The target, a GntR family transcriptional regulator from Castellaniella: MTDSDSARTGLASTGLASGTRTIVHDLRNKILDGILPPNLQLLQSEIAGQYGVSRIPVREALNQLKAEGLVTFKKNRGAFVASATLDELYESFDIRIALETYALRLAVPKYTADDLKELESIIDEYDESISPRAWRDLNLRFHLALYAPCARPRLLKLIEDNVLSNDRFVRTYVSLISGKTEPQKDHHKILDACAAGDVSLAVRILEDHINATRRALLNSNQELYSVHSGF

The starting binder, a 115-residue nanobody (VHH): QVQLQESGGGLVQAGGSLRLSCAASGSISSLGQMTWYRQAPGKQREWVATMDANGGAFYASSVEGRFTLSRDNAKNTVYLQMNSLKPEDTAVYYCNLESIPGEYWGQGTQVTVSS

Folding the sequences together gives this model.
């Protein structure tokens, strides 16, 4: 075990004794990363076996995740990774477009050379990455970094919350279906428009990008999630 | 604790078929997200196919229609059926599992498709 992620490694190597907080953190990240997909049944005994613990800290962790909206309990069936309806997913993209295009309009005129360097750095890291998980994480980072210079803390918080709450439905699909190249082309186009100070073009490319992602996800929803959703 | 073992690679003529297996051992009562990657000489490792924990299957456009994932839960094994193989499918194929509590990789299996 190496120290490549030193903030996490010390706890992970000895952390099963630290109890419920470690389990919550790990399960939350796996749900948000799409490793535990929507509607997956979360069996307490199986999870306890995987972590080498009793069922008590697992039950406590699942209750905490329920309070966070990431887990639901179904009568007589136990715990499941929370899901969303097609209408809820569709609307989440409407909300994304409304908030993010407005934030980008405010941000582009305020970009400094340092802001553009940060965006370029994220794109460069994306080009060097070799895994779909890294692509998903960098894609999220890029989008949030685009808006940061807008200097509207309440707007940024709403954007971040909306993106994080729905990212897991997009995360695996965007990386696996679209591949690395298509999202990266859009990121380059957005950055070029931002660097040129062309607010209207940057906003239009962003909106088209978000809509293309929505169409790809929702058009494939029956095939990707039909066995899991249990409508 | 979890170990992944790929098998089923080999040499095959273009147009032929192979079935790769990725068997997980250790204390797993369910498979997580099982992914096949491949790496040709001198190229970056590329995504091939993924089976999620619910059994949903997803494919790269370069292999869709030719490759099929399947799963045997009793054996903790995911299979990649590769049909209509092309010389450009030549690569080392790696199996990846992302599960509770961790991420695991197999050692890889060589697939060589001759013209």
């Amino acid at each position: 075990m190496t120290d490549s992620d030193s903030a996490r490694t010390g706890l992970a190597s000895t952390g099963l004794a630290s109890g419920t907080r470690t389990i919550v953190h790990d399960l939350r990240n796996k749900i948000l990363d799409g490793i535990l997909p929507p509607n997956l049944q979360l069996l307490q005994s199986e999870i306890a076996g995987q972590y080498g613990v009793s069922r008590i800290p697992v039950r406590e962790a699942l209750n905490q995740l329920k309070a966070e909206g990431l887990v639901t309990f179904k009568k007589n069936r136990g715990a499941f990774v929370a899901s969303a309806t097609l209408d809820e997913l569709y609307e989440s993209f409407d909300i994304r477009i409304a908030l993010e295009t407005y934030a980008l309009r405010l941000a582009v005129p305020k970009y400094t050379a340092d802001d553009l360097k940060e965006l370029e750095s994220i794109i460069d890291e994306y080009d060097e990455s070799i895994s779909p998980r890294a692509w998903r994480d960098l894609n999220l980072r890029f989008h949030l970094a685009l808006y940061a210079p807008c200097a509207r803390p309440r707007l940024l918080k709403l954007i971040e919350d909306n993106v994080l709450s729905n990212d897991r439905f997009v995360r695996t699909y965007v990386s696996l279906i679209s591949g690395k190249t298509e999202p990266q082309k859009d990121h380059h186009k957005i950055l070029d428009a931002c660097a040129a100070g062309d607010v209207s073009l940057a906003v239009r490319i962003l909106e088209d990008h978000i809509n293309a992602t929505r169409r790809a996800l929702l058009n494939s929803n029956q095939e990707l999630y039909s066995v899991h959703s249990g409508f | 604790q979890v170990q992944l073992q790929e098998s089923g690679g080999g040499l095959v003529q273009a147009g032929g078929s192979l079935r790769l297996s990725c068997a997980a051992s250790g204390s797993i009562s369910s498979l997580g997200q099982m992914t096949w990657y491949r790496q040709a000489p001198g190229k970056q490792r590329e995504w091939v196919a993924t089976m999620d924990a619910n059994g949903g299957a997803f494919y790269a456009s370069s292999v869709e229609g030719r490759f099929t994932l399947s799963r045997d839960n009793a054996k903790n094994t995911v299979y990649l059926q590769m049909n209509s193989l092309k010389p450009e499918d030549t690569a080392v194929y790696y199996c990846n599992l992302e599960s509770i509590p961790g991420e695991y990789w197999g050692q890889g299996t060589q697939v060589t498709v001759s013209s």

The site combined a helical patch on the target (L27, K30, E46, Q50, Y51) with a mostly hydrophobic loop (I35 to L40). The nanobody's CDR1 hydrogen-bonded to target E46, CDR2 lay against the loop, and CDR3 spanned the loop and helices. The binder also reached target P132, R133, L176 and I177. Numbering runs sequentially along each chain and follows no antibody scheme.

All structures and changes in binding here were computed, and none was measured.

## Design 1: I28S, S29E

Both substitutions were in CDR1, where I28 had no consistent target contact and S29 hydrogen-bonded to target E46. The variant's predicted binding fell far short of the running best, at this point the starting nanobody.

No reliable complex emerged, so there were no new contacts to inspect. Replacing a hydroxyl with a carboxylate beside target E46 plausibly turned a hydrogen bond into repulsion, although losing I28 could also have loosened the loop.

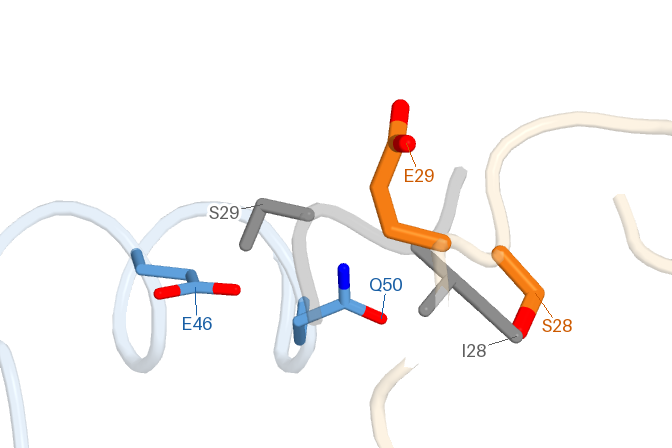
S29E and I28S near target E46 and Q50, with old side chains in gray, new ones in orange and target residues in blue. Throughout, dashed lines are the polar contacts of just the one model drawn; some don't hold up in repeat predictions, and the text doesn't count them.

## Design 2: G32S, P101I

G32 in CDR1 made no lasting target contact. P101 in CDR3 rested against target Y51, and its backbone hydrogen-bonded to target K30. As a result of the two substitutions, predicted affinity was gained, and this became the running best.

I101 lay against target Q50 and Y51 without the backbone bond, while S32 stayed out of regular contact. Elsewhere, binder L31 and I100 picked up target I47, and binder E98 gained a salt bridge to target K30. Isoleucine may have let CDR3 settle more closely over the helical patch, but S32 could have helped by shaping CDR1.

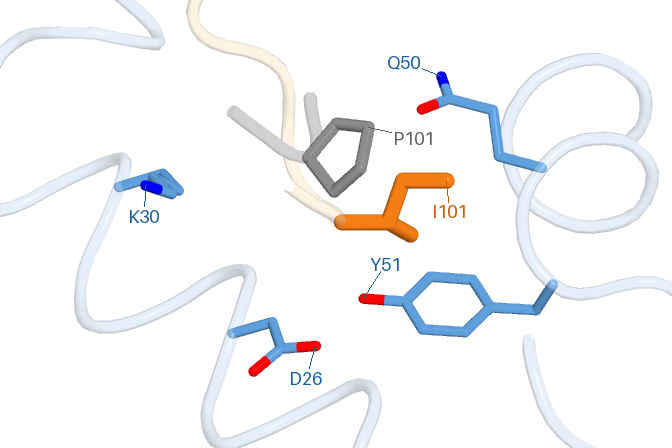
P101I with target D26, K30, Q50 and Y51.

## Design 3: S30N, A53I, E98V, I100W

S30 in CDR1 hydrogen-bonded to target E46, and A53 in CDR2 touched target L40. In CDR3, E98 paired with target K30 and R133 and touched I35, while I100 sat among target L27, L36, I47, Q50 and Y51. The computed verdict on this variant was strongly detrimental.

It could not be placed on the target with confidence. Tryptophan at 100 was a natural suspect, since an indole is much larger than the isoleucine that already had so many neighbours. With four simultaneous substitutions, though, the cause stayed open.

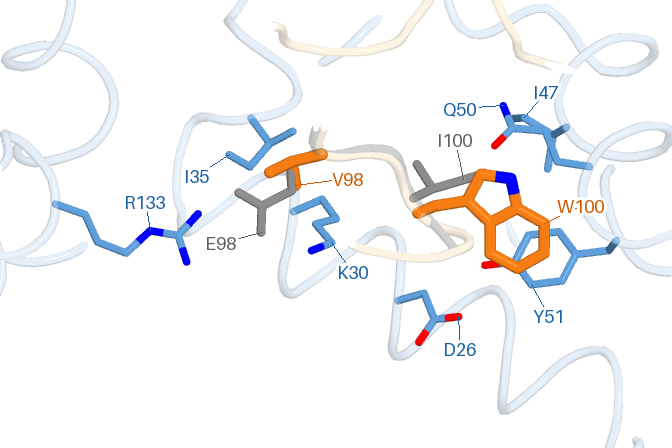
I100W and E98V overlaid on the earlier design's pose, with target K30, I35, I47, Q50, Y51 and R133.

## Design 4: L31N, I100F

L31 in CDR1 made hydrophobic contact with target L40 and I47, and I100 occupied the adjoining patch that included target L27 and Y51. In the prediction, the pair appeared highly detrimental to binding.

The modelling gave no dependable binding mode. Asparagine would put a polar amide against nonpolar side chains, and a rigid phenyl ring might fit poorly where isoleucine had been. Either could account for the loss.

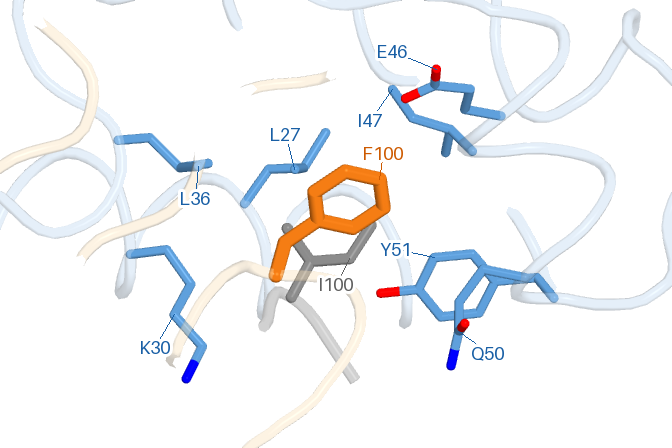
I100F among target L27, L36, I47, Q50 and Y51.

## Design 5: Q33E, D52N, N54L, E98V

Q33 in CDR1 touched target I35. In CDR2, D52 touched target P37, while N54 lay against target P37 and L40 and hydrogen-bonded to the P38 backbone. Binder E98 still held its salt bridges to target K30 and R133 and its contact with I35. This variant was predicted to bind more tightly than the running best, and all four substitutions were carried forward.

E33 kept target I35 and formed a salt bridge with R133, while V98 nestled against target K30 and I35. L54 covered target P37 and L40 without the hydrogen bond, and N52 only grazed P37. In effect, a charge partner for target R133 moved from position 98 to 33 while nonpolar side chains met the hydrophobic loop. That probably suited the surface, but no single substitution could be credited.

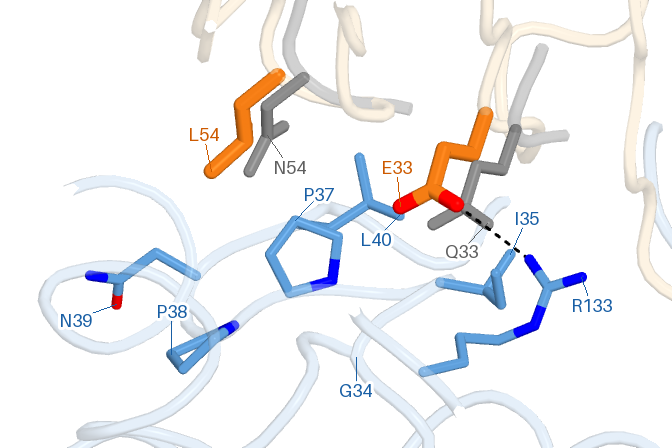
N54L and Q33E with target I35, P37, P38, L40 and R133.

## Design 6: Y59F, I100N

Y59 in CDR2 only brushed target L176, whereas I100 was CDR3's main hydrophobic contact with the helical patch. The variant's modelled binding underperformed the running best by a wide margin.

No trustworthy pose was found. Y59F removed just a hydroxyl at the periphery, so I100N seemed the likelier cause. Asparagine is close to isoleucine in size, but burying its amide is costly without good hydrogen-bond partners.

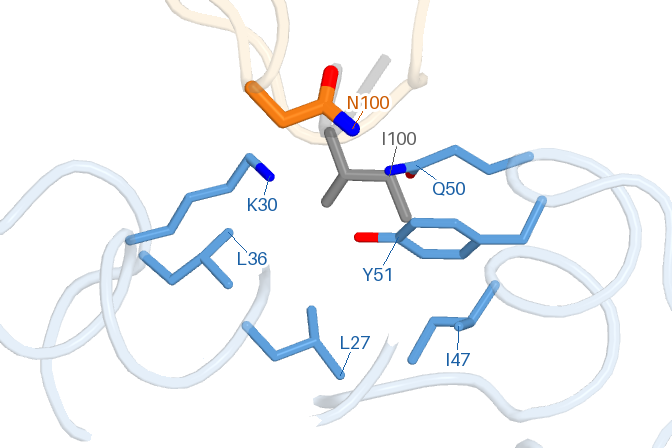
I100N with target L27, K30, L36, I47, Q50 and Y51.

## Design 7: A53W, V98I

The methyl group of binder A53 met target L40, and binder V98 contacted target K30 and I35. With these substitutions, a great deal of predicted affinity was lost.

The complex was too uncertain to read contacts from. V98I added only one carbon, whereas A53W introduced a whole indole beside the target loop, making crowding at 53 the more plausible explanation.

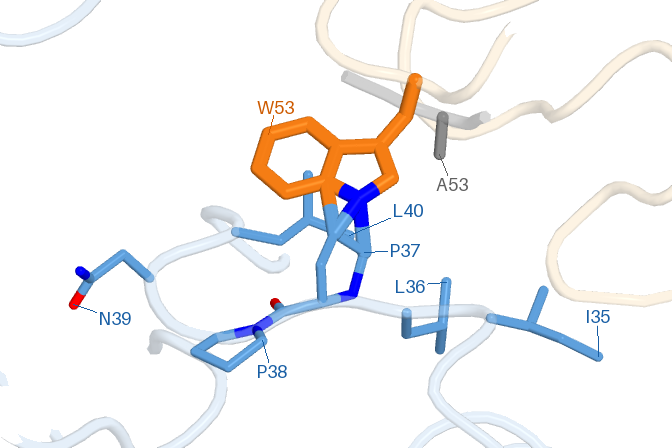
A53W beside the target loop from I35 to L40.

## Design 8: G55A, V98L, S99G, E103L

G55 in CDR2 had no regular partner. In CDR3, V98 leaned on target K30 and I35, S99 skimmed target K30 and Q50, and E103 formed a salt bridge with target R133. When the variant was evaluated, the predicted effect was severely detrimental.

It yielded no convincing arrangement on the target. E103L removed a charge partner for target R133, S99G may have made CDR3 floppier, and leucine changed the shape at 98. These effects could not be separated from each other or from G55A.

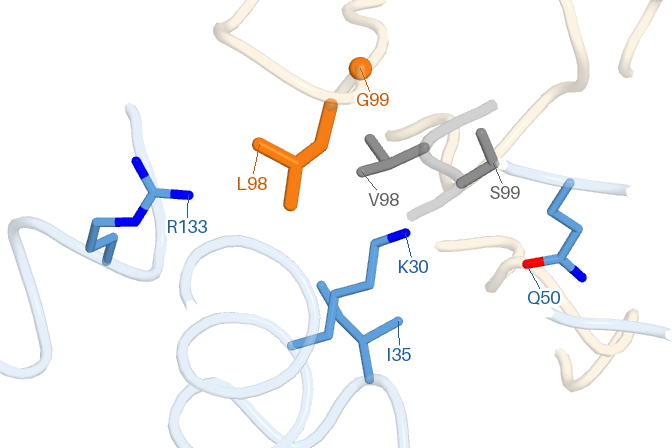
V98L and S99G with target K30, I35, Q50 and R133.

## Design 9: G55D, G56N

Neither of these neighbouring CDR2 glycines was in sustained contact with the target. The substitutions appeared inconsequential for predicted binding, and design 5 remained the running best.

D55 and N56 found no stable partners either, and framework W47 lost a contact with target W135 at no evident cost. This part of CDR2 apparently had room for polar side chains and did not depend on glycine.

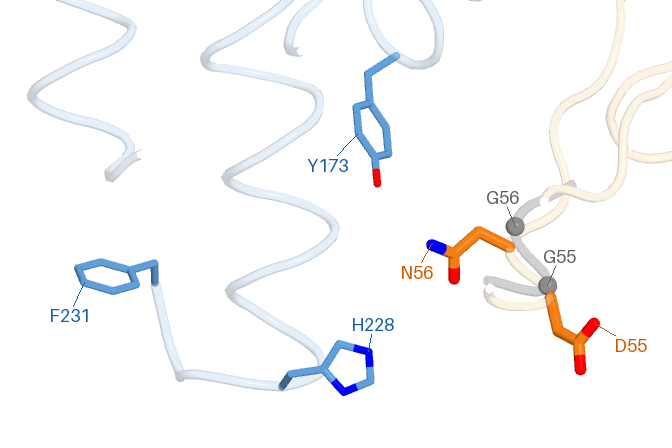
G56N and G55D with target Y173, H228 and F231.

## Design 10: S29H, M51F, L54W, G55V

Binder S29 hydrogen-bonded to target E46 and Q50, and L54 covered target P37 and L40. M51 and G55 in CDR2 had no persistent target contacts. This variant was expected to bind far less tightly than the running best.

Its position on the target was unresolved. Every substitution added bulk: histidine could have disrupted the serine's hydrogen bonds, tryptophan could have crowded the target loop, and F51 or V55 could have distorted CDR2.

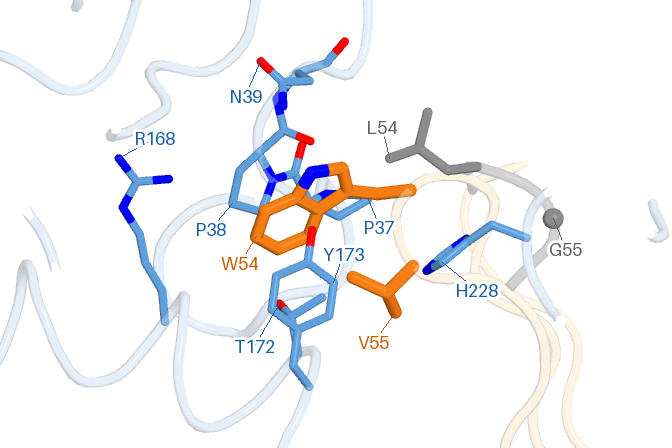
L54W and G55V superimposed on the earlier design's pose, with target P37, P38, N39, R168 and Y173.

## Design 11: F58M, V98I

F58 in CDR2 lay against target L176, I177 and L224, and V98 against target K30 and I35. The variant's predicted binding paralleled the running best, so neither substitution was kept.

M58 contacted target Y173 and L176, and I98 kept the same partners as valine. Position 58 therefore seemed not to need an aromatic ring. The tolerance of V98I here also strengthened the case against A53W in design 7.

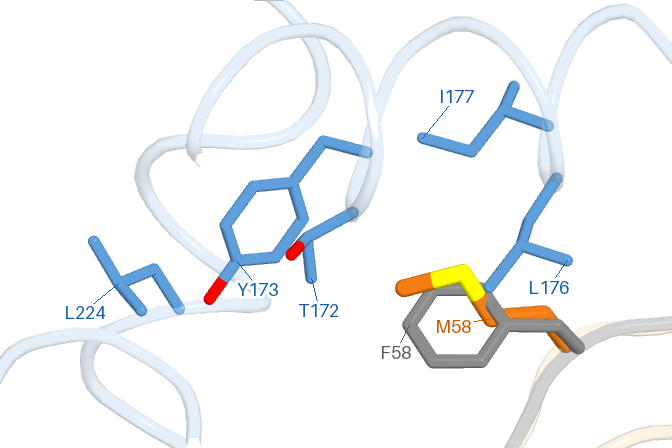
F58M with target Y173, L176, I177 and L224.

## Design 12: A53V, S99Q

Binder A53 touched target L40, and S99 made only glancing contact with target K30 and Q50. As a result of the substitutions, modelled affinity dropped, and the running best stood.

V53 reached target I35 as well as L40, and Q99 remained marginal. However, binder S29 lost its hydrogen bond to target E46, and binder L31 and I100 both lost target I47. The branched valine may have nudged the nanobody off the helical patch, though Q99 could have contributed. A new local contact can come at the expense of others.

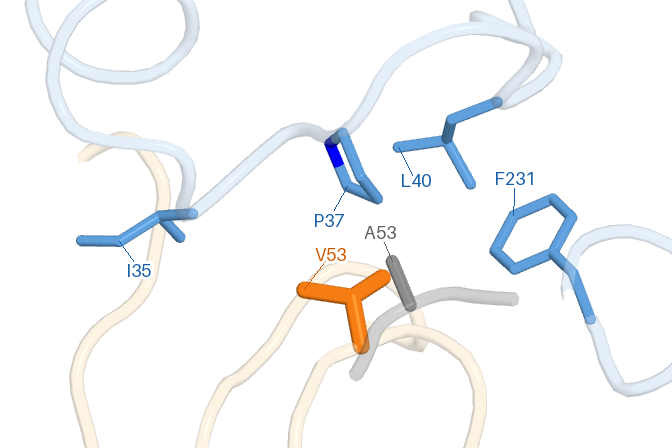
A53V with target I35, P37, L40 and F231.

## Design 13: A53P, G55D

Both substitutions were in CDR2, at the alanine facing target L40 and a glycine with no fixed partner. The computed verdict was inconsequential, and neither was retained.

P53 touched target P37 and L40, D55 again made no lasting contact, and binder L31 lost a contact with target E46. Proline's compact ring apparently fitted at 53 without offering a net advantage.

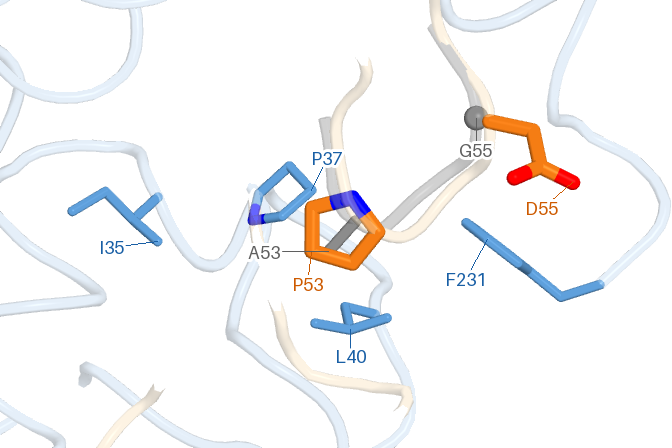
A53P and G55D with target I35, P37, L40 and F231.

## Design 14: S30T, F58E

Binder S30 hydrogen-bonded to target E46 through both backbone and side chain, while F58 rested on target L176, I177 and L224. The pair appeared beneficial to predicted binding and became the running best.

T30 preserved both bonds to target E46. E58 hydrogen-bonded to target S175 and still touched I177, although binder W47 lost target L176 and binder I100 lost target I47. Glutamate may have suited this partly polar surface, and threonine may have steadied CDR1, but neither was tested alone.

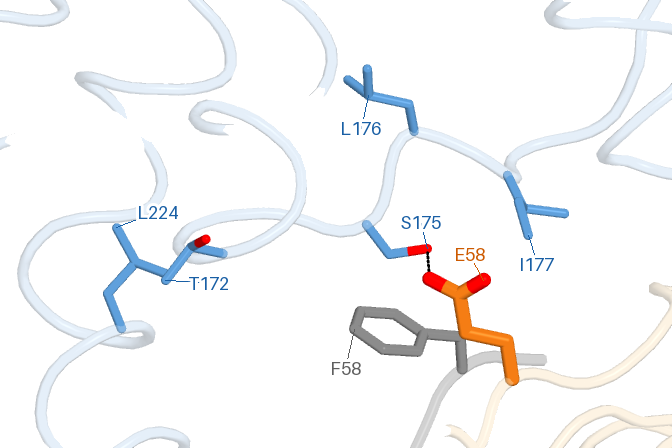
F58E with target T172, S175, L176, I177 and L224.

## The resulting nanobody

Design 14 was the overall best: QVQLQESGGGLVQAGGSLRLSCAASGSISTLSEMTWYRQAPGKQREWVATMNALGGAEYASSVEGRFTLSRDNAKNTVYLQMNSLKPEDTAVYYCNLVSIIGEYWGQGTQVTVSS

It carried S30T, G32S, Q33E, D52N, N54L, F58E, E98V and P101I. Its predicted binding was far better than the starting nanobody's, and its interface was modelled with confidence. The framework took part too: binder Y37, Q44, R45 and W47 engaged the target stretch from E128 to P132, including a backbone-to-backbone hydrogen bond between W47 and target I130.

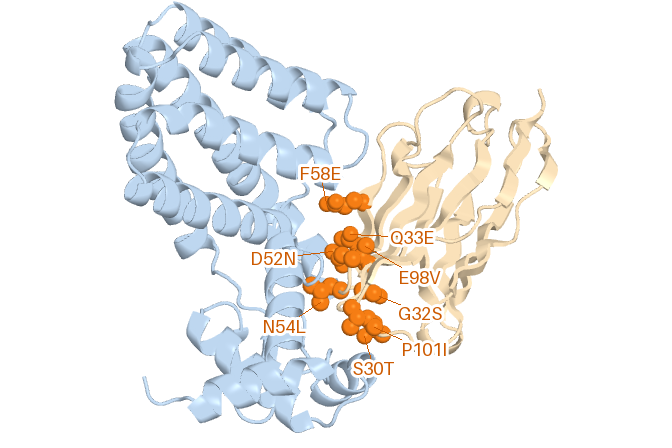
The whole final complex, with the target in pale blue, the binder in pale orange and side chains that differ from the start as orange spheres.

## What this target wants

The predictions favored aliphatic side chains at the centre of the interface. Binder I100 and I101 covered the helical patch around target Q50 and Y51, while binder L31, L54 and V98 met the loop's I35, P37 and L40. Position 53 did best with a compact residue, alanine or proline.

Around that core, they favored small hydroxyl residues at binder 29 and 30 for target E46, glutamate at 33 for target R133, and glutamate at 58 for target S175. Binder positions 55 and 56 accepted polar residues without benefit.

The predictions argued against aromatic or polar replacements for I100, large or branched residues at 53, and acidic or bulky ones at 29. Because every design combined substitutions, each of these preferences remains an inference.